Student: The target is the NIF system FeS cluster assembly NifU C-terminal domain-containing protein from Sulfurimonadaceae.

Target sequence: MNVLLDETLEAYKNGMSAGADETKALEYFKIAADAGYVEAQVKTGLLYKAQGNNLQAMRYLIAAAYNNSAQAQALITYVSNISDSNPLNKDFRSLDALRQKELIEALIKTQIRPTLAYDGGGLELVNFIPGETPQIWLSYLGACSGCHLSSTSTADMLLDNFQTMIDKNVVLYLM

Starting minibinder, our first template: NRLKKKRKLERLFPEFYSLIDQYDEKTDEMKRTGDYSPEKQEEAEALENQAFNVFFELIRVLRQ

Here is the predicted structure of the unmutated complex.
């Protein structure tokens, strides 16, 4: 029975035909994405990412990654050199969560963005979650939305900066 | 243990989706009513942070 597949493919085609109308494209791509169509999951996730809706972008990109999308897996880069023997930075960990976040935002603004090769400073802190493995969630937005700054060399540089300046147990997520 | 991995994902994905839906409902209500009180903002932030924690678990399981 192919009725669901036909409706899914039609929705995807309608999304592709929407052109610059992001609202219409998103409406149609979501229909196909919610039915499990991997290419639509990627399109939906990227549209939400471009709009700054990070949770919805994460929802669709993680679904695509689970369905073996190499593009989605690359967009959800987990960069870590975590070792069981890595020491913890007690000075950073003694700060409350608000001050930890302020330090990370200051680091991004003053140290990280100036070293990036592109204009516009499209790198944003999506979230910071404190704990024994502090989590730094970043996203690239703006005109360079198709750039894969999550390449291993760029991601390694970013992780090294955070681990050197903040805590060696930091993990980095790039979207 | 592919079965254990699959069972974790079958639990985590619905939890993740539910938290996102709750966050969206909360923020949409705040926009509709104009109520951006600190209490409402804290509720939305808690849902967002819970969603990020579940996403972290999803990434860890997917990479196992």
């Amino acid at each position: 029975m192919n009725v669901l597949l036909d409706e899914t493919l039609e929705a995807y085609k309608n999304g592709m035909s929407a052109g610059a109308d992001e609202t219409k494209a998103l409406e149609y791509f979501k229909i196909a994405a919610d039915a499990g169509y991997v290419e639509a999951q990627v399109k939906t996730g990227l549209l939400y990412k471009a709009q700054g809706n990070n949770l919805q972008a994460m929802r669709y990109l993680i679904a695509a990654a689970y369905n073996n999308s190499a593009q989605a897996q690359a967009l959800i880069t987990y960069v870590s050199n975590i070792s069981d023997s890595n020491p913890l930075n007690k000075d950073f960990r003694s700060l409350d969560a608000l001050r930890q976040k302020e330090l990370i935002e200051a680091l991004i603004k003053t140290q990280i963005r100036p070293t990036l090769a592109y204009d516009g400073g499209g790198l944003e802190l999506v979230n910071f979650i404190p704990g024994e493995t502090p989590q730094i969630w970043l996203s690239y937005l703006g005109a360079c939305s198709g750039c894969h700054l999550s390449s291993t060399s760029t991601a390694d540089m970013l992780l090294d900066n955070f681990q050197t300046m903040i805590d060696k147990n930091v993990v980095l997520y790039l979207m | 243990n592919r079965l254990k991995k699959k069972r974790k994902l079958e639990r985590l994905f619905p939890e993740f989706y539910s938290l996102i839906d709750q966050y969206d409902e909360k923020t949409d209500e705040m926009k509709r009513t104009g109520d951006y009180s600190p209490e409402k903002q804290e509720e939305a932030e808690a849902l967002e942070n819970q969603a990020f924690n579940v996403f972290f678990e999803l990434i860890r399981v997917l990479r196992q």

Tutor: Every structure and outcome here comes from prediction rather than measurement.

Student: Consider I20W/D24S/I59K/R63V. Does it raise, lower, or preserve predicted binding?

Tutor: It lowers it sharply, leaving no reliable pose. In the template's first helix, Ile20 touches target Leu55 and Arg59, and Asp24 hydrogen-bonds to target Gln56. In its second, Ile59 meets target Ile76 and Tyr173, while Arg63 hydrogen-bonds to that isoleucine's backbone. Burying lysine and removing Arg63's donor could both be costly.

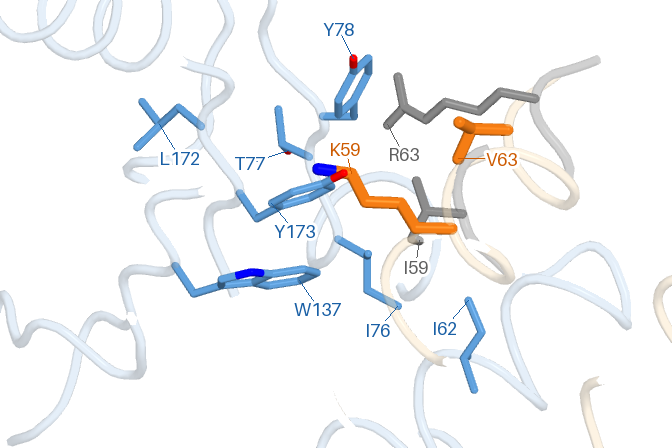
I59K/R63V on the template's pose near target Ile76, Tyr78 and Tyr173, with old side chains gray, new ones orange and target residues blue. These views use one predicted model apiece and draw its polar contacts as dashes; some don't hold up in repeat predictions, and the text doesn't count them.

Student: Is N49S/F52E/F55Y/L58A predicted to bind less well than the template?

Tutor: Yes, much weaker binding is predicted. Binder Phe52 spans target Leu55, Met58, Val126, Asn127, Ile129 and Trp137, whereas glutamate only grazes Leu55. Binder Tyr55 loses target Ile76 and Trp137, Ser49 drops a hydrogen bond to target Asn127, and Ala58 hardly reaches target Ile62. The pose shifts, plausibly because this largely hydrophobic surface is poorly covered.

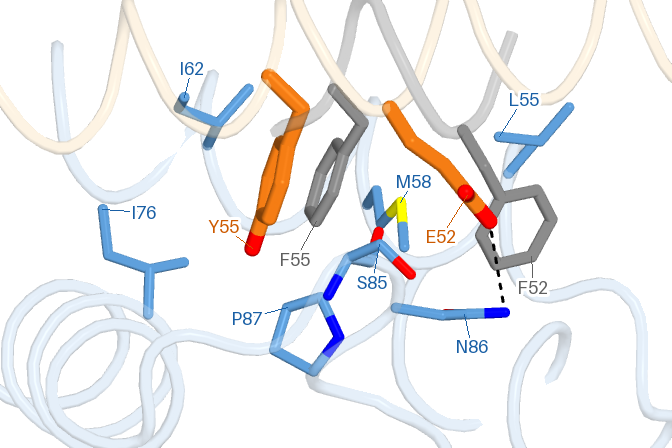
F52E/F55Y near target Leu55, Met58, Ile62 and Ile76.

Student: How would you characterise the impact of L9M/F13L/A51G/F52L on the bound state?

Tutor: It is strongly destabilised in the model. Binder Met9 still touches target Tyr66, as does Leu13, which also keeps target Ile62. But Gly51 loses target Leu55, and binder Leu52 retains only target Leu55 and Met58, suggesting that leucine is too short to bridge to the strands.

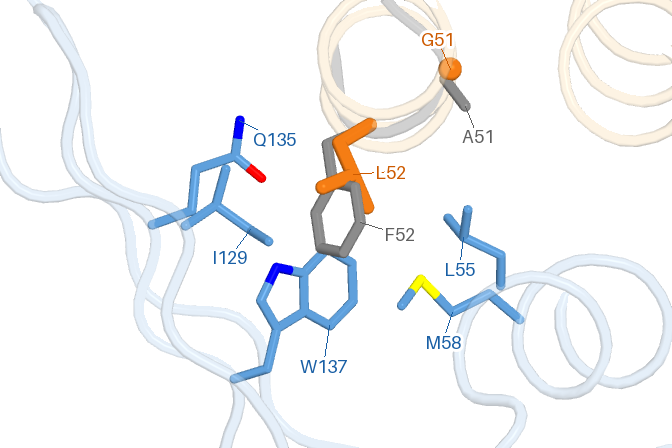
F52L/A51G near target Leu55, Met58 and Trp137, with the old binder laid onto the new pose.

Student: Should I expect F13Y/F56Y to leave binding intact, or change it?

Tutor: Expect a large change for the worse, with no dependable pose. Binder Phe13 lies against target Ile62 and Tyr66, and Phe56 against target Val171 and Tyr173. Either added hydroxyl might crowd its site or lack a partner.

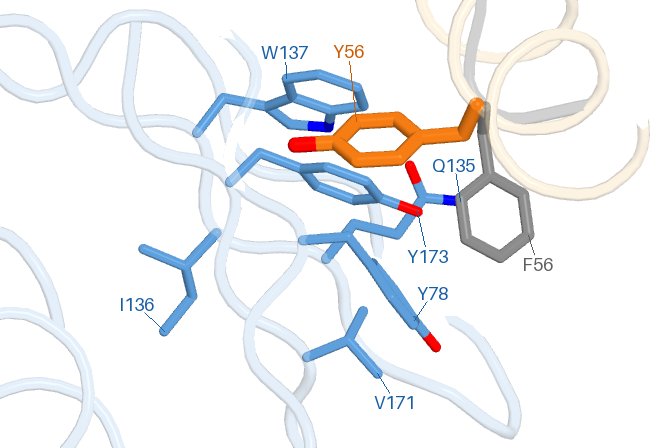
F56Y on the template's pose near target Val171 and Tyr173.

Student: Consider F52L/F55D. Does predicted binding rise, fall, or hold?

Tutor: It falls steeply, and the placement becomes uncertain. Besides shrinking binder Phe52, this puts a charge where Phe55 covers target Met58, Ile62, Ile76 and Trp137. Aspartate probably pays heavily for shedding water there.

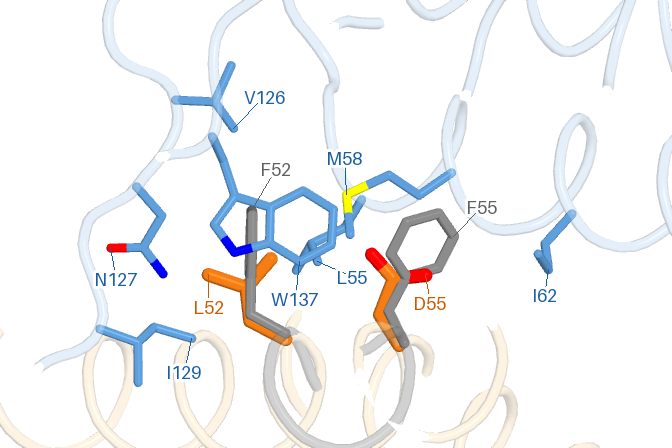
F52L/F55D on the template's pose near target Met58, Ile62 and Trp137.

Student: Is weaker binding predicted for F55W/L62E?

Tutor: Yes, far weaker binding is predicted, without a trustworthy pose. Tryptophan may overfill binder Phe55's site, while glutamate seems ill-suited to replace Leu62 against target Ile62 and Tyr66.

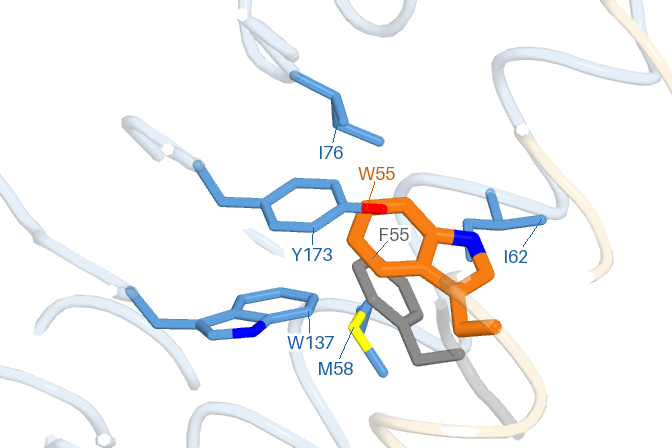
F55W near target Met58, Ile62, Ile76 and Trp137.

Student: How does F56K/R63H affect the bound state?

Tutor: It is predicted to be destabilised. Binder Lys56 finds no stable partner, and His63 merely brushes target Thr77, giving up arginine's backbone hydrogen bond and contact with target Tyr78. Losing that tether may explain why the pose moves and binder Phe52 loses part of its site.

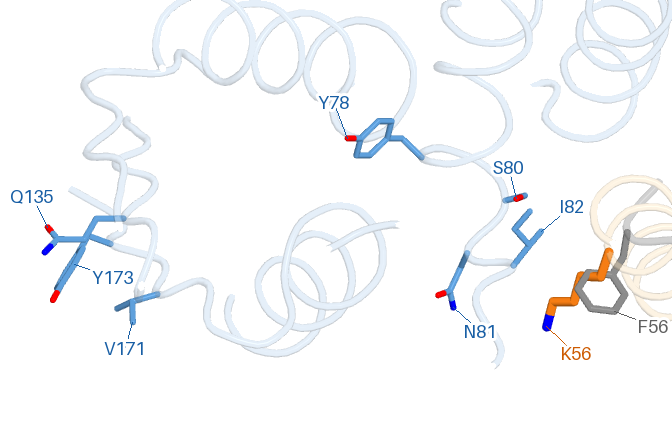
F56K near target Tyr78, Val171 and Tyr173.

Student: Should I expect F13W/I59F to preserve binding or change it?

Tutor: Expect it to worsen greatly, with no credible pose. Both binder side chains grow, position 13 beside target Ile62 and Tyr66, and 59 beside target Ile76 and Tyr173. There may be too little room.

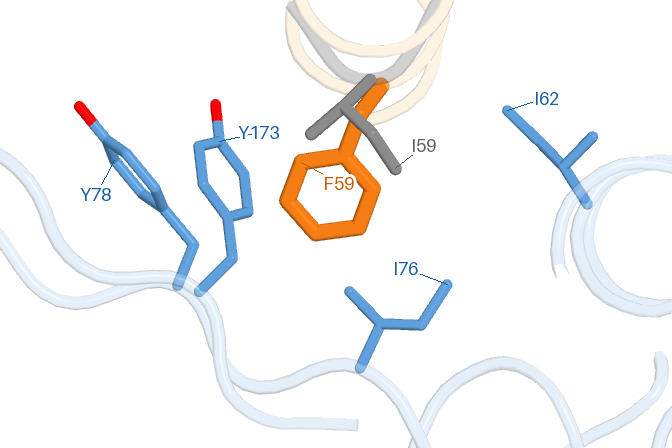
I59F near target Ile76, Tyr78 and Tyr173.

Student: Consider Y23V/L62I. Does it raise, lower, or preserve predicted binding?

Tutor: It lowers it. Binder Val23 still touches target Leu55, and the new isoleucine keeps target Ile62 and Tyr66, although binder Ile59 loses target Tyr173. The contacts explain little, but both new residues are beta-branched, which helices generally disfavor.

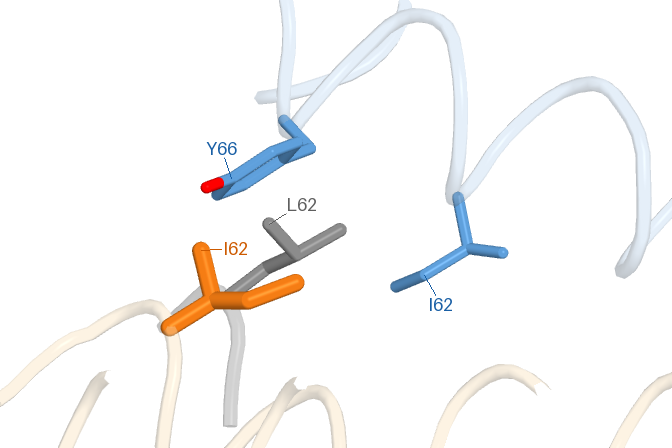
L62I near target Ile62 and Tyr66.

Student: Would F52L/N53A be expected to bind less well?

Tutor: Yes, weaker binding is expected. Binder Asn53 only skims target Ile129 and Gln135, so the clearer loss is Leu52 again missing the strands. In the shifted pose, binder Arg63 gains a hydrogen bond to target Thr77, but Phe55 leaves target Trp137, and Phe56 and Ile59 leave target Tyr173.

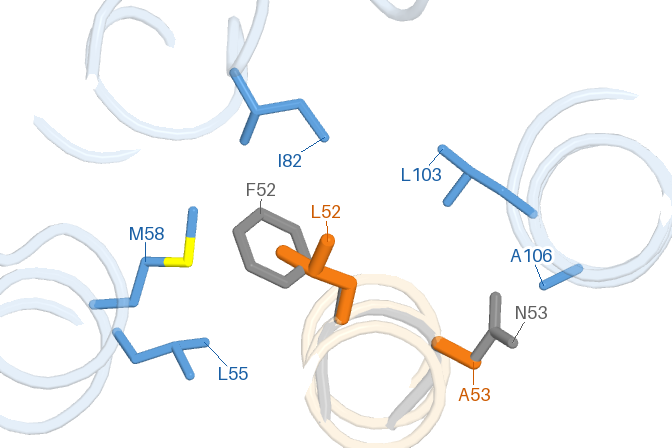
F52L/N53A near target Leu55 and Met58, with the old binder laid onto the new pose.

Student: How would you characterise the effect of F16D/E48G on the bound state?

Tutor: It is greatly destabilised in the model. Binder Phe16 covers target Met58, Arg59 and Ile62; aspartate holds none of them. Gly48 nearly loses target Leu55, and binder Phe13 detaches from target Ile62 and Tyr66. New contacts by binder Phe55 and Leu58 apparently cannot offset the lost hydrophobic cover.

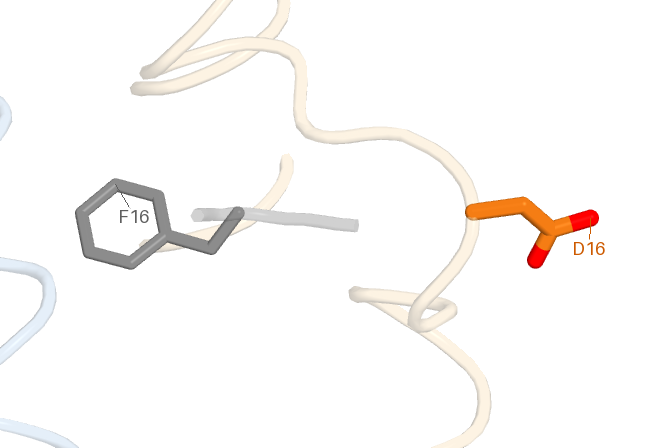
F16D, with the old binder laid onto the new pose and no target residue close enough to draw.

Student: Should I expect I20L/D24Q/N53Y/F56H to leave binding intact?

Tutor: Expect a large change for the worse, with no convincing pose. The mutations alter binder contacts with target Leu55, Gln56 and Arg59 while placing a bulky tyrosine and a polar histidine by the target's strands. The cause cannot be singled out.

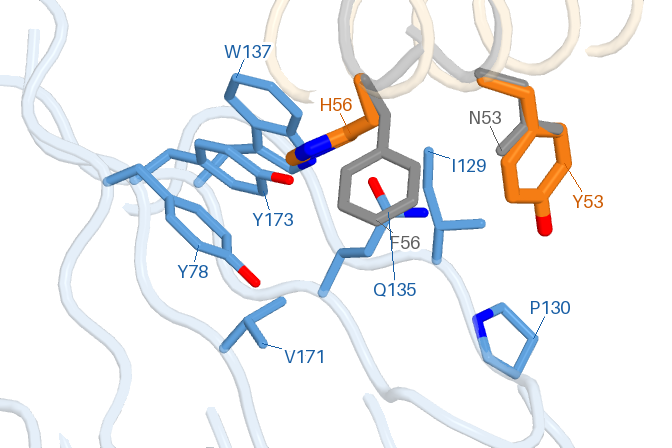
F56H/N53Y on the template's pose near target Ile129, Gln135 and Tyr173.

Student: Consider R2L/F16L/E48K/R63K. Does predicted binding rise, fall, or hold?

Tutor: It rises, making this mutant the template. Binder Lys63 keeps target Tyr78 and hydrogen-bonds to the backbones of target Gln73 and Ile76, where arginine bonds only to Ile76. Binder Leu58 gains target Tyr66, and Ile59 gains target Trp137. Meanwhile, binder Leu2 stays clear of the interface, Leu16 makes only slight contact, and Lys48 keeps target Leu55 but sits near the like-charged target Lys101. Lys63's ammonium group plausibly helps, though no mutation is tested alone.

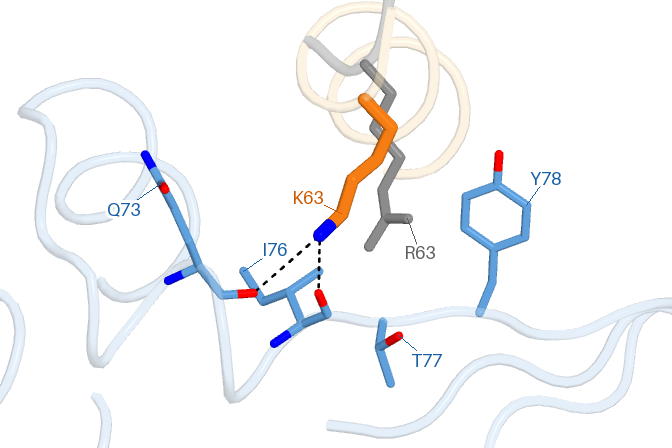
R63K near target Gln73, Ile76, Thr77 and Tyr78.

Student: Is F56L/K63I predicted to bind less well than this template?

Tutor: Yes, weaker binding is predicted. Binder Leu56 keeps target Tyr173 but loses Gln135. Ile63, whose side chain cannot donate hydrogen bonds, loses all steady contact, which supports a role for the lysine. The new contacts of binder Leu58 and Ile59 also vanish.

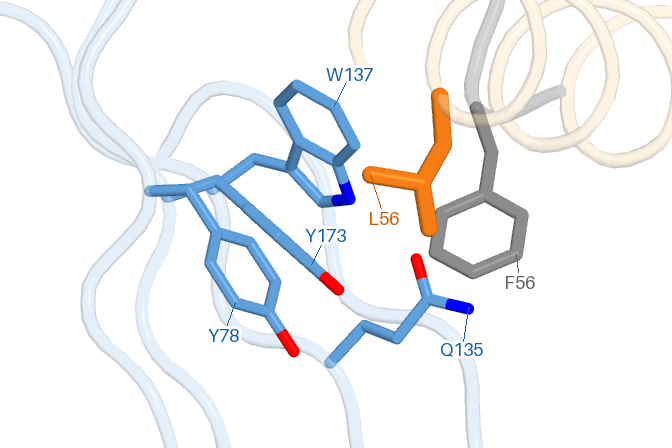
F56L near target Gln135 and Tyr173.

Student: How would you characterise the impact of Y23H/F56G on the bound state?

Tutor: It is predicted to be stabilised, so this mutant becomes the template. Binder His23 keeps target Leu55, while Gly56 scarcely touches target Trp137 and Tyr173. Binder Leu58 loses target Tyr66, but Asn49, Ile59 and Arg60 gain target Ile129, Thr77 and Tyr78 respectively. Removing the ring may let the helix settle against the strands, although His23 could also contribute.

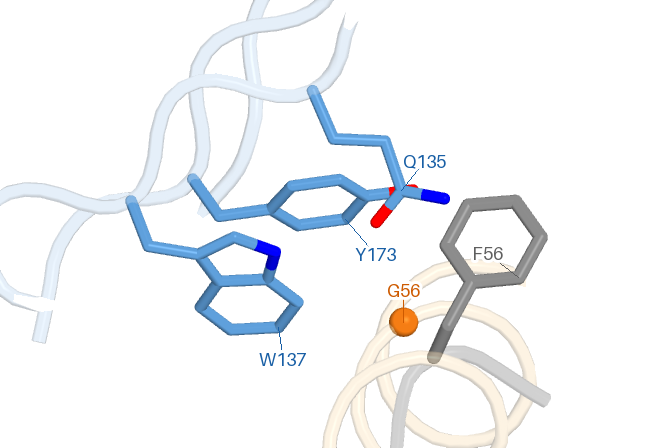
F56G near target Gln135, Trp137 and Tyr173.

Student: Should I expect L9E/D24K/F52G/R60Q to preserve binding or change it?

Tutor: Expect a severe change for the worse, with no reliable pose. Binder Phe52's ring disappears, glutamate replaces Leu9 against target Tyr66, and the hydrogen bonds from Asp24 to target Gln56 and Arg60 to target Tyr173 are put at risk.

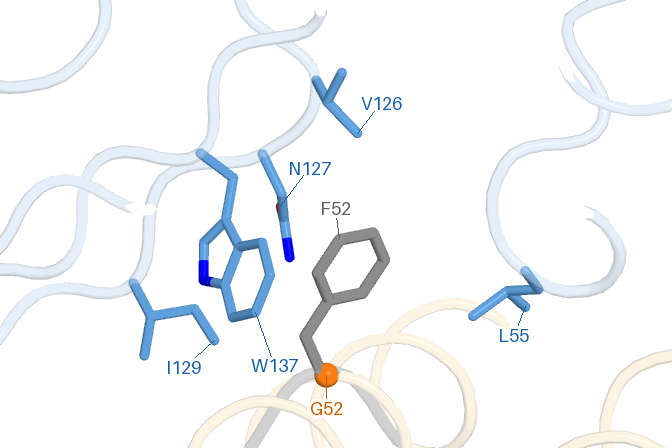
F52G on the template's pose near target Leu55, Val126, Asn127 and Trp137.

Student: Which design is best overall?

Tutor: The one carrying R2L/F16L/Y23H/E48K/F56G/R63K, which has a confident interface and is predicted to bind far better than the start.

Final sequence: NLLKKKRKLERLFPELYSLIDQHDEKTDEMKRTGDYSPEKQEEAEALKNQAFNVFGELIRVLKQ

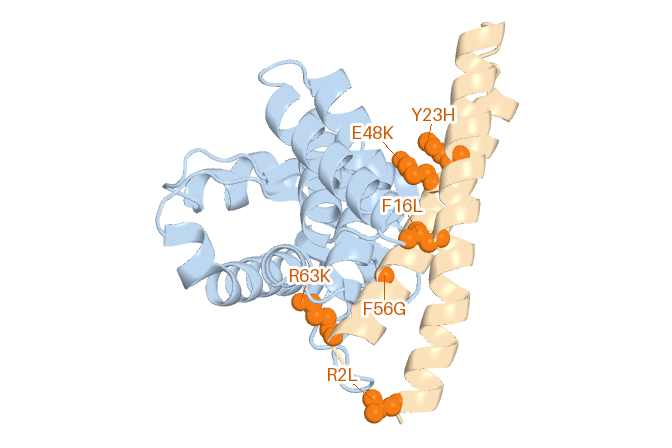
The final complex, with the target pale blue, the binder pale orange and changed side chains as orange spheres.

Student: What does this target want from a binder?

Tutor: The predictions favor binder Phe52 and Phe55 bridging the target's Leu55–Met58 helix and its strands around Trp137, with Ile59 against target Ile76 and Tyr173. Hydrophobic Leu9, Phe13, Ile20, Leu58 and Leu62 cover the target helix from Leu55 to Tyr66.

Around that core, they favor polar partners: binder Asp21 for target Arg59, Asp24 for Gln56, Asn49 for Asn127, Arg60 for Tyr173, and Lys63 for the backbone of Gln73 and Ile76. Binder position 56 needs no ring, and the best design has glycine there.

They disfavor charges in the hydrophobic core, shrinking binder Phe52, enlarging Phe13, Phe55 or Ile59, and losing the long donor at 63. Since every mutant combines mutations, these preferences remain inferences.